Target, an SH3 domain-containing protein from the Bacillus cereus group: GNAPEPTPPSNDGVGVVTITADVLRVRTGPGTNYGIVKNVHQGETYQSWGIQNGWYNVGGDQWVSGEYVRFKG

Starting binder, a nanobody (VHH) of 121 residues: EVQLLESGGGLVQPGGSLRLSCAASGFTLSSYDMSWVRQAPGKGPEWVSGIMSDDGSPYYAASVKGRFTISRDNSKNTLYLQMNSLRAEDTAVYYCARSGEDAMTANGEPRGQGTLVTVSS

Modelled complex:
């Protein structure tokens, strides 16, 4: 029979991100259509609380593109 | 259609200065984050400096901070790099490049053909 597919675990993307770009924008949401908060620099590390749309949440309304980070869960 | 043309390179002694120019055509330079990237012989590309489109804030690699100044002249659609206190380690081909929407890296595109800076006694 067909059972409902379970929701994926909610801890995807929880861990540490290290910035790999020389300068990386931090945005208010998980996409380039969200406003800019600040910039961060290569080698900086941040606690990630999750991933959405390829963007890691680094606290509150602060998101960085996963393209420019190294993630360790 | 989009073109970037670097100029101003040359041979200079250590401690000298040069000003590089990057003339942009086919796009409005101030609408994009822009960077200078250099590539020394036998090495991979290295990001040098960038300027943010939204507020014009400049950023520099640690190896050049305090010696180089990035700027732009929007009326001429031109990016500049003032290089002071030059060292042998600054010898490289210098490129200007559009940076990605969210990040400045050594791999920005499009970029020009480059201008050679040689720092030597």
């Amino acid at each position: 029979g067909n059972a409902p597919e379970p929701t994926p675990p909610s801890n995807d993307g929880v861990g540490v991100v290290t910035i790999t770009a020389d300068v990386l924008r931090v945005r208010t949401g998980p996409g380039t259509n969200y406003g800019i908060v600040k910039n961060v620099h290569q080698g900086e590390t941040y606690q990630s609380w999750g991933i959405q749309n390829g963007w890691y949440n680094v606290g509150g309304d602060q998101w960085v593109s996963g393209e420019y980070v190294r993630f360790k869960g | 259609e989009v073109q970037l043309l670097e100029s101003g390179g040359g041979l200079v002694q250590p401690g000298g200065s040069l000003r590089l120019s990057c003339a942009a055509s086919g796009f409005t330079l101030s609408s994009y984050d822009m960077s200078w990237v250099r590539q020394a012989p036998g090495k991979g590309p290295e990001w040098v400096s960038g300027i943010m489109s939204d507020d014009g804030s400049p950023y520099y690699a640690a190896s050049v901070k305090g010696r180089f100044t990035i700027s732009r002249d929007n009326s001429k659609n031109t990016l500049y790099l003032q290089m002071n206190s030059l060292r042998a380690e600054d010898t490289a081909v210098y490129y200007c490049a559009r940076s990605g929407e969210d990040a400045m890296t050594a791999n920005g595109e499009p970029r020009g053909q480059g201008t050679l800076v040689t720092v030597s006694s």

Numbering runs sequentially along each chain and follows no antibody scheme. All structures and binding effects here are computed rather than measured, and may be mistaken.

The site on the target combines strands and loops. Val23, Leu24, Trp55 and Tyr68 offer nonpolar surface, Arg25 and Arg27 carry positive charge, and Asp22, Thr32, Asn39 and His41 add polar groups.

In the starting model, binder Asp33 (CDR1) and Asp54 (CDR2) form salt bridges with target Arg25. The binder's framework Trp47 and CDR2 Tyr59 rest against target Val23. CDR3 residues 101 to 105 lie along the site, with binder Asp102 and Met104 hydrogen bonding to the target, main chain to main chain.

## Round 1: G100S, E101R, D102E

Incorporating G100S, E101R and D102E in CDR3 is predicted to boost affinity. Ser100 hydrogen bonds to target Tyr68, where glycine had no lasting contact. Arg101 stays against target Thr32 and adds a hydrogen bond to it. Glu102 retains the aspartate's backbone bond to target Arg25, salt bridge to Arg27 and contact with Trp55, and its longer chain also lies against Arg27, Thr32 and Tyr68. This round cannot divide the credit, and all three substitutions carry forward in the incumbent, the best design so far.

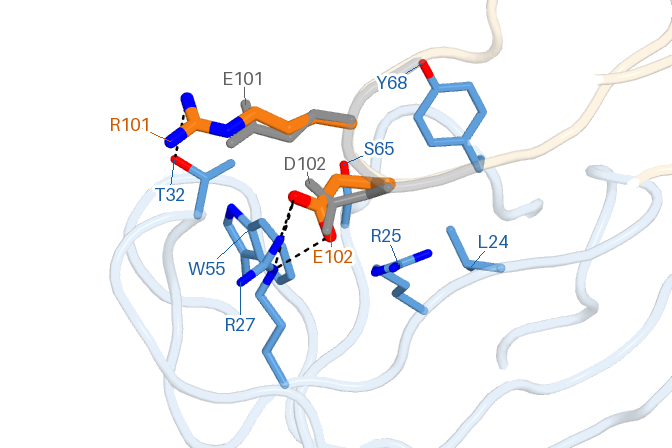
D102E and E101R, with old side chains gray, new ones orange, and target residues including Arg27, Thr32 and Tyr68 blue. These views use one predicted model apiece and draw its polar contacts as dashes; the discussion ignores those that don't recur across predictions.

## Round 2: T105E, A106D

If you make T105E and A106D in this binder, predicted binding goes down sharply. In CDR3, Glu105 touches target Ala21 and Tyr68 as threonine did. Asp106 gains a backbone hydrogen bond to target Asp22, which alanine only grazed. These contacts do not explain the loss, though two new carboxylates near Asp22 may be repelled. Neither is kept.

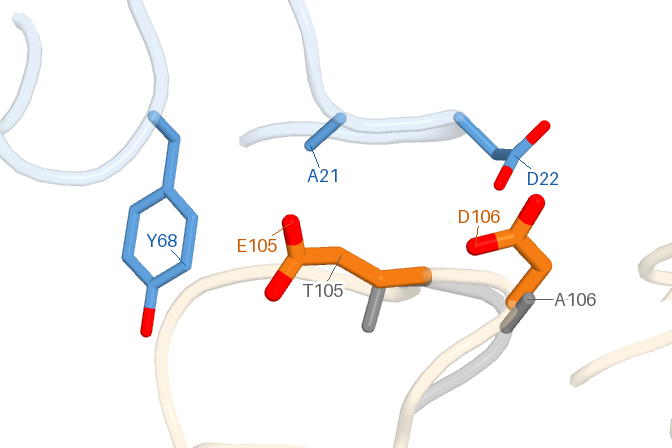
T105E and A106D beside target Ala21, Asp22 and Tyr68.

## Round 3: Y59M, M104H

Following Y59M and M104H, the target is expected to be bound worse than by the incumbent. Met59 still meets target Val23 but lacks the tyrosine's contact with His41 and hydrogen bond to Asn39. His104 preserves the methionine's backbone bonds to target Asp22 and Val23, along with its packing against Val23. Binder Met52 also leaves target Asn39. Either substitution could be responsible, and both are dropped.

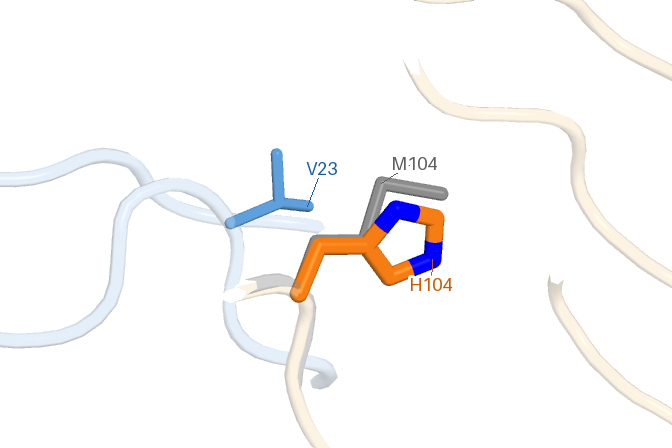
M104H next to target Val23.

## Round 4: M52T, R101Y

Bottom line on M52T and R101Y: poorer predicted binding. In CDR2, Met52 leans on target Asn39, whereas the shorter threonine scarcely reaches Asn39 or Arg25. Tyr101 exchanges the arginine's contacts with target Thr32 for backbone hydrogen bonds to Arg25 and Arg27. Lost reach at 52 is one plausible cause, but the two effects cannot be separated. The incumbent stands.

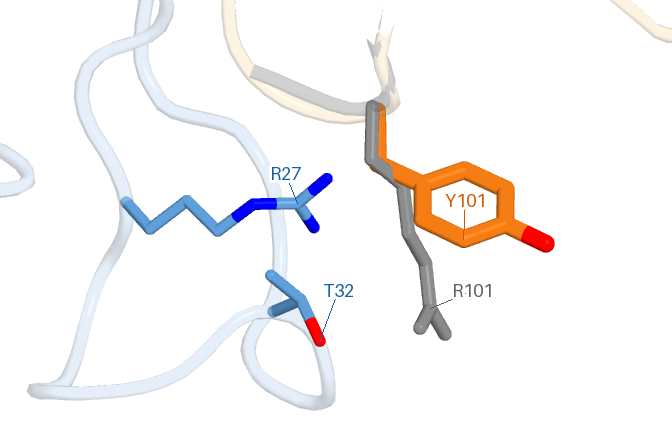
R101Y with target Arg27 and Thr32.

## Round 5: E102D

If E102D is applied to the binder, computed binding goes down. This reversal isolates one substitution from round 1. Aspartate keeps the backbone bond to target Arg25, the salt bridge to Arg27 and the contact with Trp55, but gives up packing against Arg27, Thr32 and Tyr68. Since the charge is unchanged, glutamate's extra methylene probably helps by filling the site. Glu102 stays.

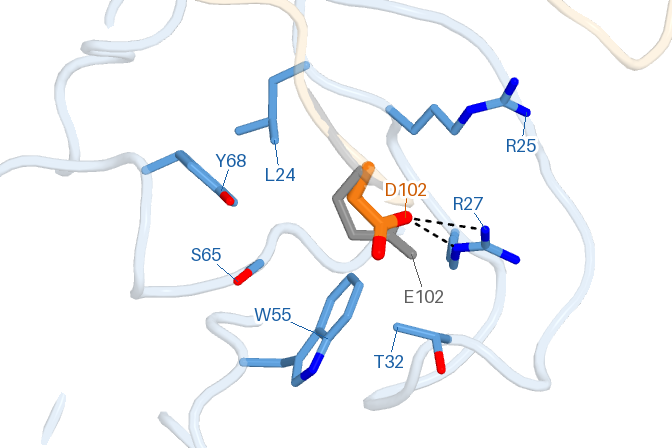
E102D among target Arg25, Arg27, Thr32, Trp55 and Tyr68.

## Round 6: R101Q, A103L

Incorporating R101Q and A103L is predicted to reduce affinity greatly. In the incumbent, Arg101 engages target Thr32 and Ala103 sits against target Tyr68. The variant cannot be placed reliably, so its contacts are unknown. Leucine may be too large between the backbone-bonded residues 102 and 104, although glutamine could contribute. Both are discarded.

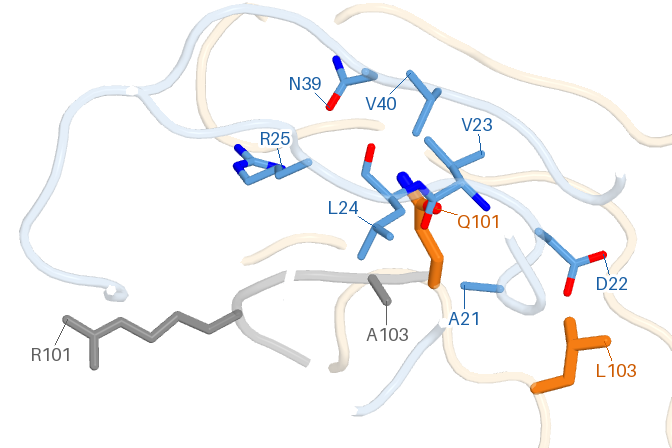
R101Q and A103L laid onto the earlier design's pose, near target Val23, Leu24 and Arg25.

## Round 7: A103V, M104N

If you make A103V and M104N, modelled binding falls steeply, and the pose is too uncertain to interpret. Valine adds a branch where alanine's methyl group met target Tyr68, and asparagine puts a polar amide where methionine covered target Val23. Crowding at 103 would fit this round and the previous one, but neither tests it alone. The incumbent is unchanged.

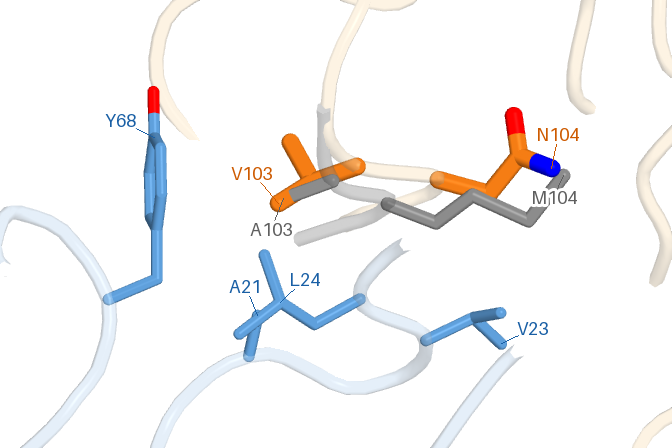
M104N and A103V with target Ala21, Val23, Leu24 and Tyr68.

## Round 8: S100F

Following S100F, the target is predicted to be bound far worse than by the incumbent. The serine's hydrogen bond to target Tyr68 disappears, and phenylalanine finds no stable partner in return. Position 100 appears to suit a small polar residue, whether for that bond or because a ring disturbs the loop. Ser100 is retained.

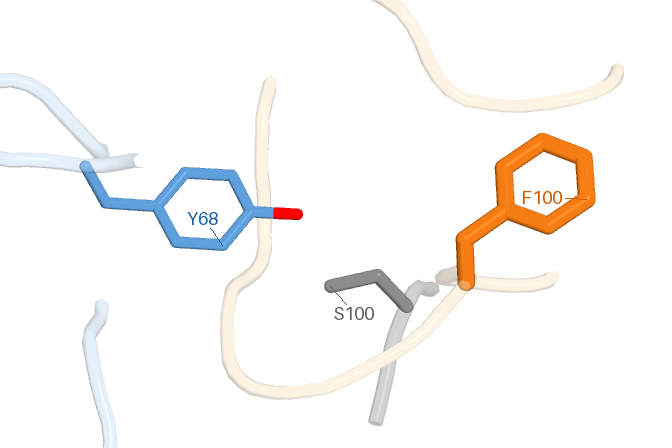
S100F beside target Tyr68.

## Round 9: M52F, R101E, E102T

Bottom line on M52F, R101E and E102T: much poorer predicted binding. No dependable pose emerges. The replaced residues contacted target Asn39, Thr32 and the surface around Arg27, respectively. Threonine has neither the charge nor the length of Glu102, which makes it a likely culprit, though the other two remain suspects. None is kept.

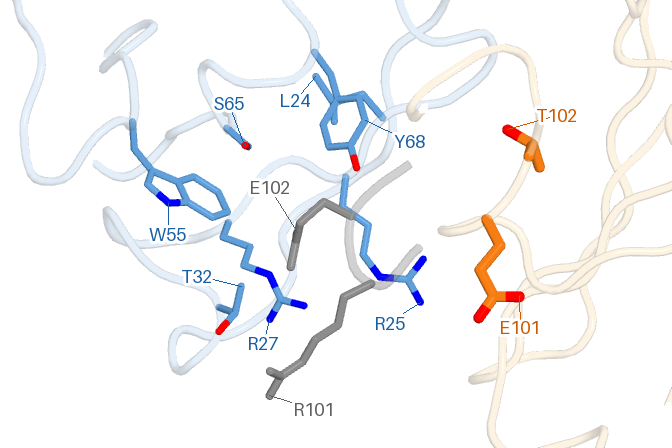
E102T and R101E superimposed on the earlier design's pose, with target Arg27, Thr32 and Trp55.

## Round 10: M104F

If M104F is applied, binding is expected to go down. Phenylalanine makes the same backbone bonds to target Asp22 and Val23 as methionine and still covers Val23, so the local contacts offer no explanation. Elsewhere, binder Met52 loses touch with target Asn39, which may reflect a small shift to accommodate the ring. Met104 stays.

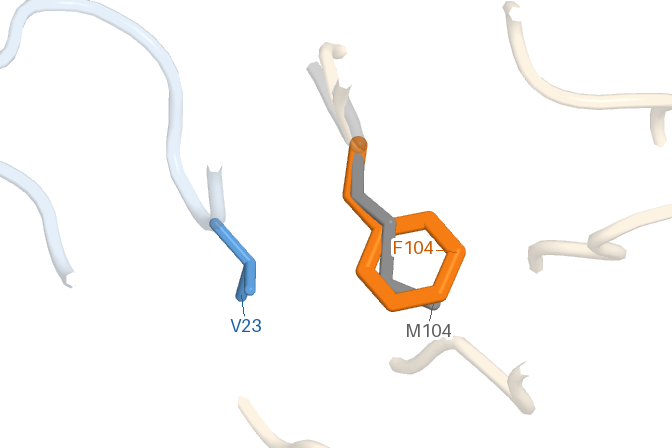
M104F against target Val23.

## Round 11: R101K

Incorporating R101K is predicted to leave affinity about the same. Lysine gives up the arginine's hydrogen bond and packing with target Thr32 and makes a backbone hydrogen bond to target Arg25. The Thr32 contacts therefore seem replaceable, at least when the side chain remains long and positive. With no clear gain, the incumbent keeps Arg101.

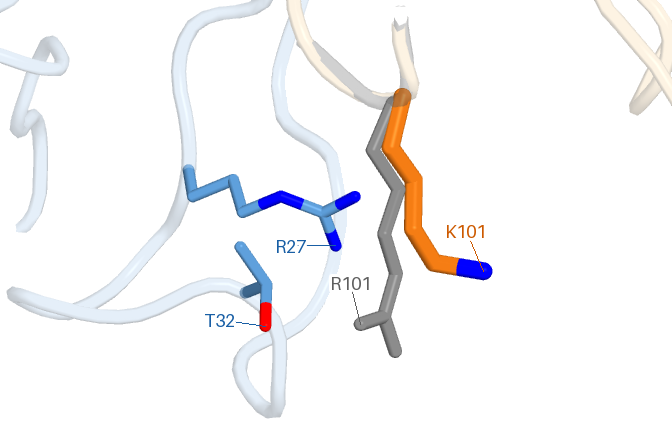
R101K near target Arg27 and Thr32.

## Round 12: D33E, Y59W, E102R

If you make D33E, Y59W and E102R, predicted binding drops a long way, and the model settles on no trustworthy arrangement. E102R reverses the charge that paired with target Arg27, so repulsion is a reasonable guess. However, D33E also lengthens a salt-bridge partner of target Arg25, and Y59W enlarges the ring beside target Val23. All three are set aside.

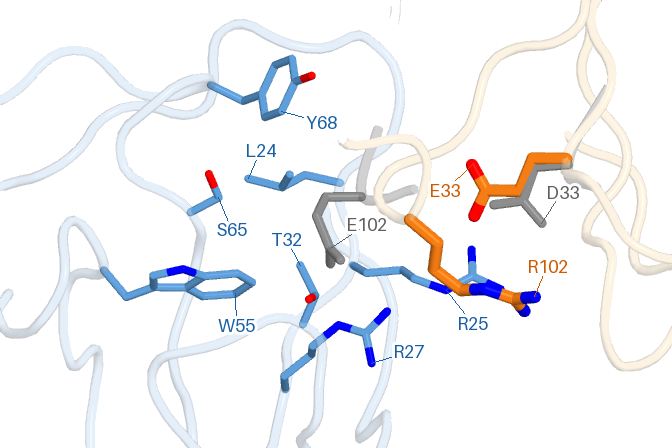
E102R and D33E laid onto the earlier design's pose, with target Arg25, Arg27 and Trp55.

## Round 13: S100Y, R101F

Following S100Y and R101F, the target is expected to be held far more weakly than by the incumbent. Tyr100 loses the serine's bond to target Tyr68, while Phe101 leaves target Thr32 and only brushes Arg25 and Tyr68. Their neighbors adjust: binder Glu102 and Ala103 now touch target Leu24, and Glu102 trades packing against Thr32 for Arg25. As round 8 suggests, a ring at 100 may be enough to cause the loss. The incumbent stands.

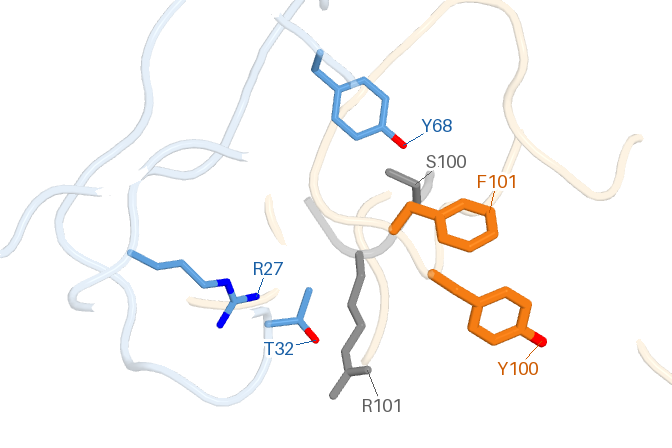
R101F and S100Y with target Arg27, Thr32 and Tyr68.

## Round 14: M52R

Bottom line on M52R: improved predicted binding. Where methionine simply rested against target Asn39, arginine hydrogen bonds to it and also lies against target Arg25. This brings two positive charges close together, which would ordinarily be unfavorable. Binder Asp33 and Asp54, already paired with Arg25, may offset the repulsion enough for the new contacts to pay. Arg52 joins the incumbent.

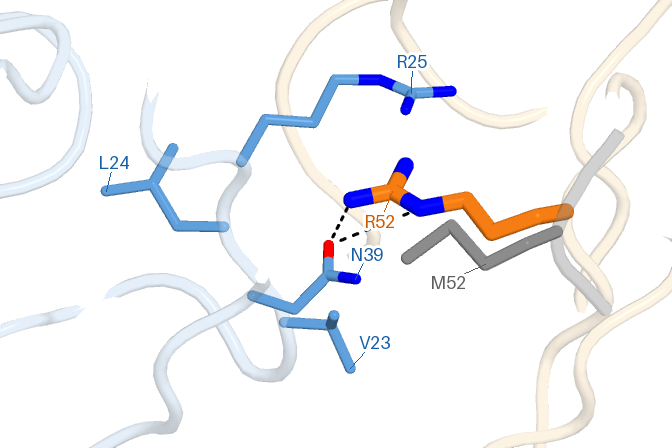
M52R among target Val23, Leu24, Arg25 and Asn39.

## Round 15: E102W

If E102W is applied to the new incumbent, computed binding goes down heavily, with no credible pose to inspect. Tryptophan cannot replace the glutamate's salt bridge to target Arg27, and its rigid ring may not fit beside target Trp55 and Tyr68. Together with the aspartate, threonine and arginine variants, this suggests that 102 needs both negative charge and flexible reach. Glu102 remains.

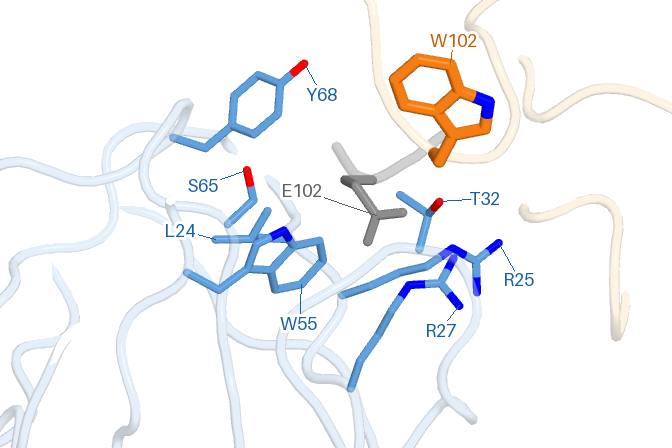
E102W placed on the earlier design's pose, near target Arg27, Trp55 and Tyr68.

## Round 16: M104F with Arg52 present

Incorporating M104F this time is predicted to make little difference to affinity. The backbone bonds to target Asp22 and Val23 and the packing against Val23 persist, while binder Tyr59 loses its packing against target Val23 and His41. The cost seen alongside Met52 in round 10 is no longer evident, so the effect may depend on the residue at 52. Met104 is kept.

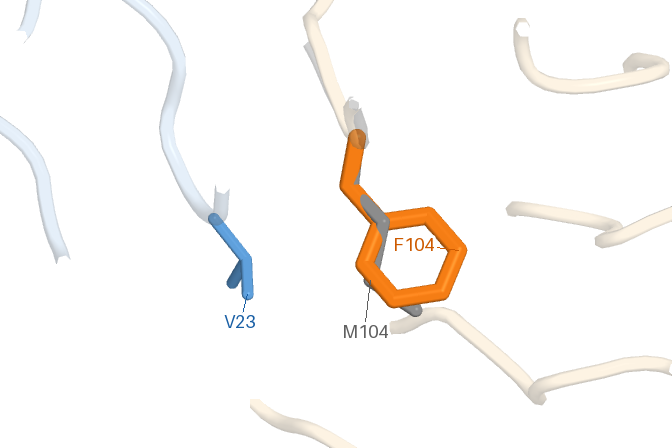
M104F shown with target Val23.

## Round 17: Y59L, G108A

If you make Y59L and G108A, predicted binding goes up. Leu59 keeps the nonpolar contact with target Val23 but sheds the tyrosine's contacts with Asn39 and His41, including the hydrogen bond. CDR3 position 108 has no persistent target contact as either glycine or alanine, although binder Ala106 gains a backbone hydrogen bond to target Asp22. Alanine may stiffen the loop, or leucine may suit Val23 better, but neither is tested alone. Both carry forward.

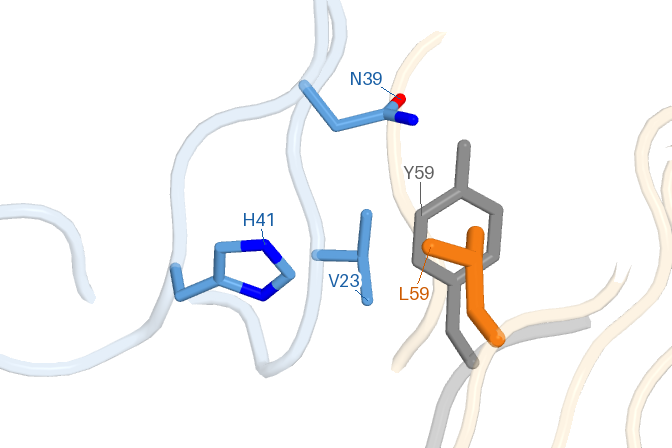
Y59L with target Val23, Asn39 and His41.

## Final design

The best design is the round 17 variant, carrying M52R, Y59L, G100S, E101R, D102E and G108A. It is predicted to bind far better than the start, and its interface is modelled with confidence.

Final sequence: EVQLLESGGGLVQPGGSLRLSCAASGFTLSSYDMSWVRQAPGKGPEWVSGIRSDDGSPLYAASVKGRFTISRDNSKNTLYLQMNSLRAEDTAVYYCARSSREAMTANAEPRGQGTLVTVSS

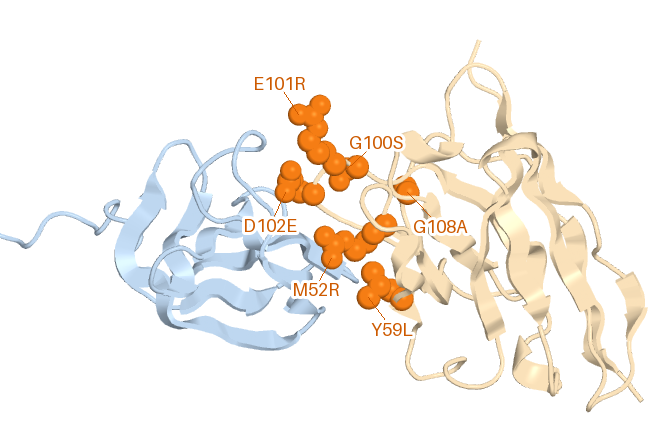
The whole final complex, with the target pale blue, the binder pale orange, and side chains that differ from the start as orange spheres.

## What this target wants

The predictions favor a CDR3 that pairs its backbone with target Asp22, Val23 and Arg25 through binder positions 102 and 104. The clearest side-chain preference is glutamate at 102, which neutralizes target Arg27 while reaching Thr32, Trp55 and Tyr68. Around it, the binder does best with small residues against target Tyr68: a hydrogen-bonding Ser100, plus Ala103 and Thr105. Position 101 accepts arginine or lysine. Methionine suits 104, and phenylalanine matches it only in the design carrying Arg52.

Outside CDR3, the favored binder holds target Arg25 with Asp33 and Asp54 and places arginine at 52 despite the like charge. That arginine's bond to target Asn39 is absent from the final model, so the reason for its benefit remains uncertain. Binder Trp47 and Leu59 give target Val23 nonpolar cover, with leucine supported only in combination with Ala108. Trp47 and Asp54 are never varied, so their roles rest on modelled contacts alone.

The predictions argue against an aromatic ring at 100 and against shortening Glu102 or removing its negative charge. On the weaker evidence of paired substitutions, they also discourage larger residues at 103 and acids at 105 and 106.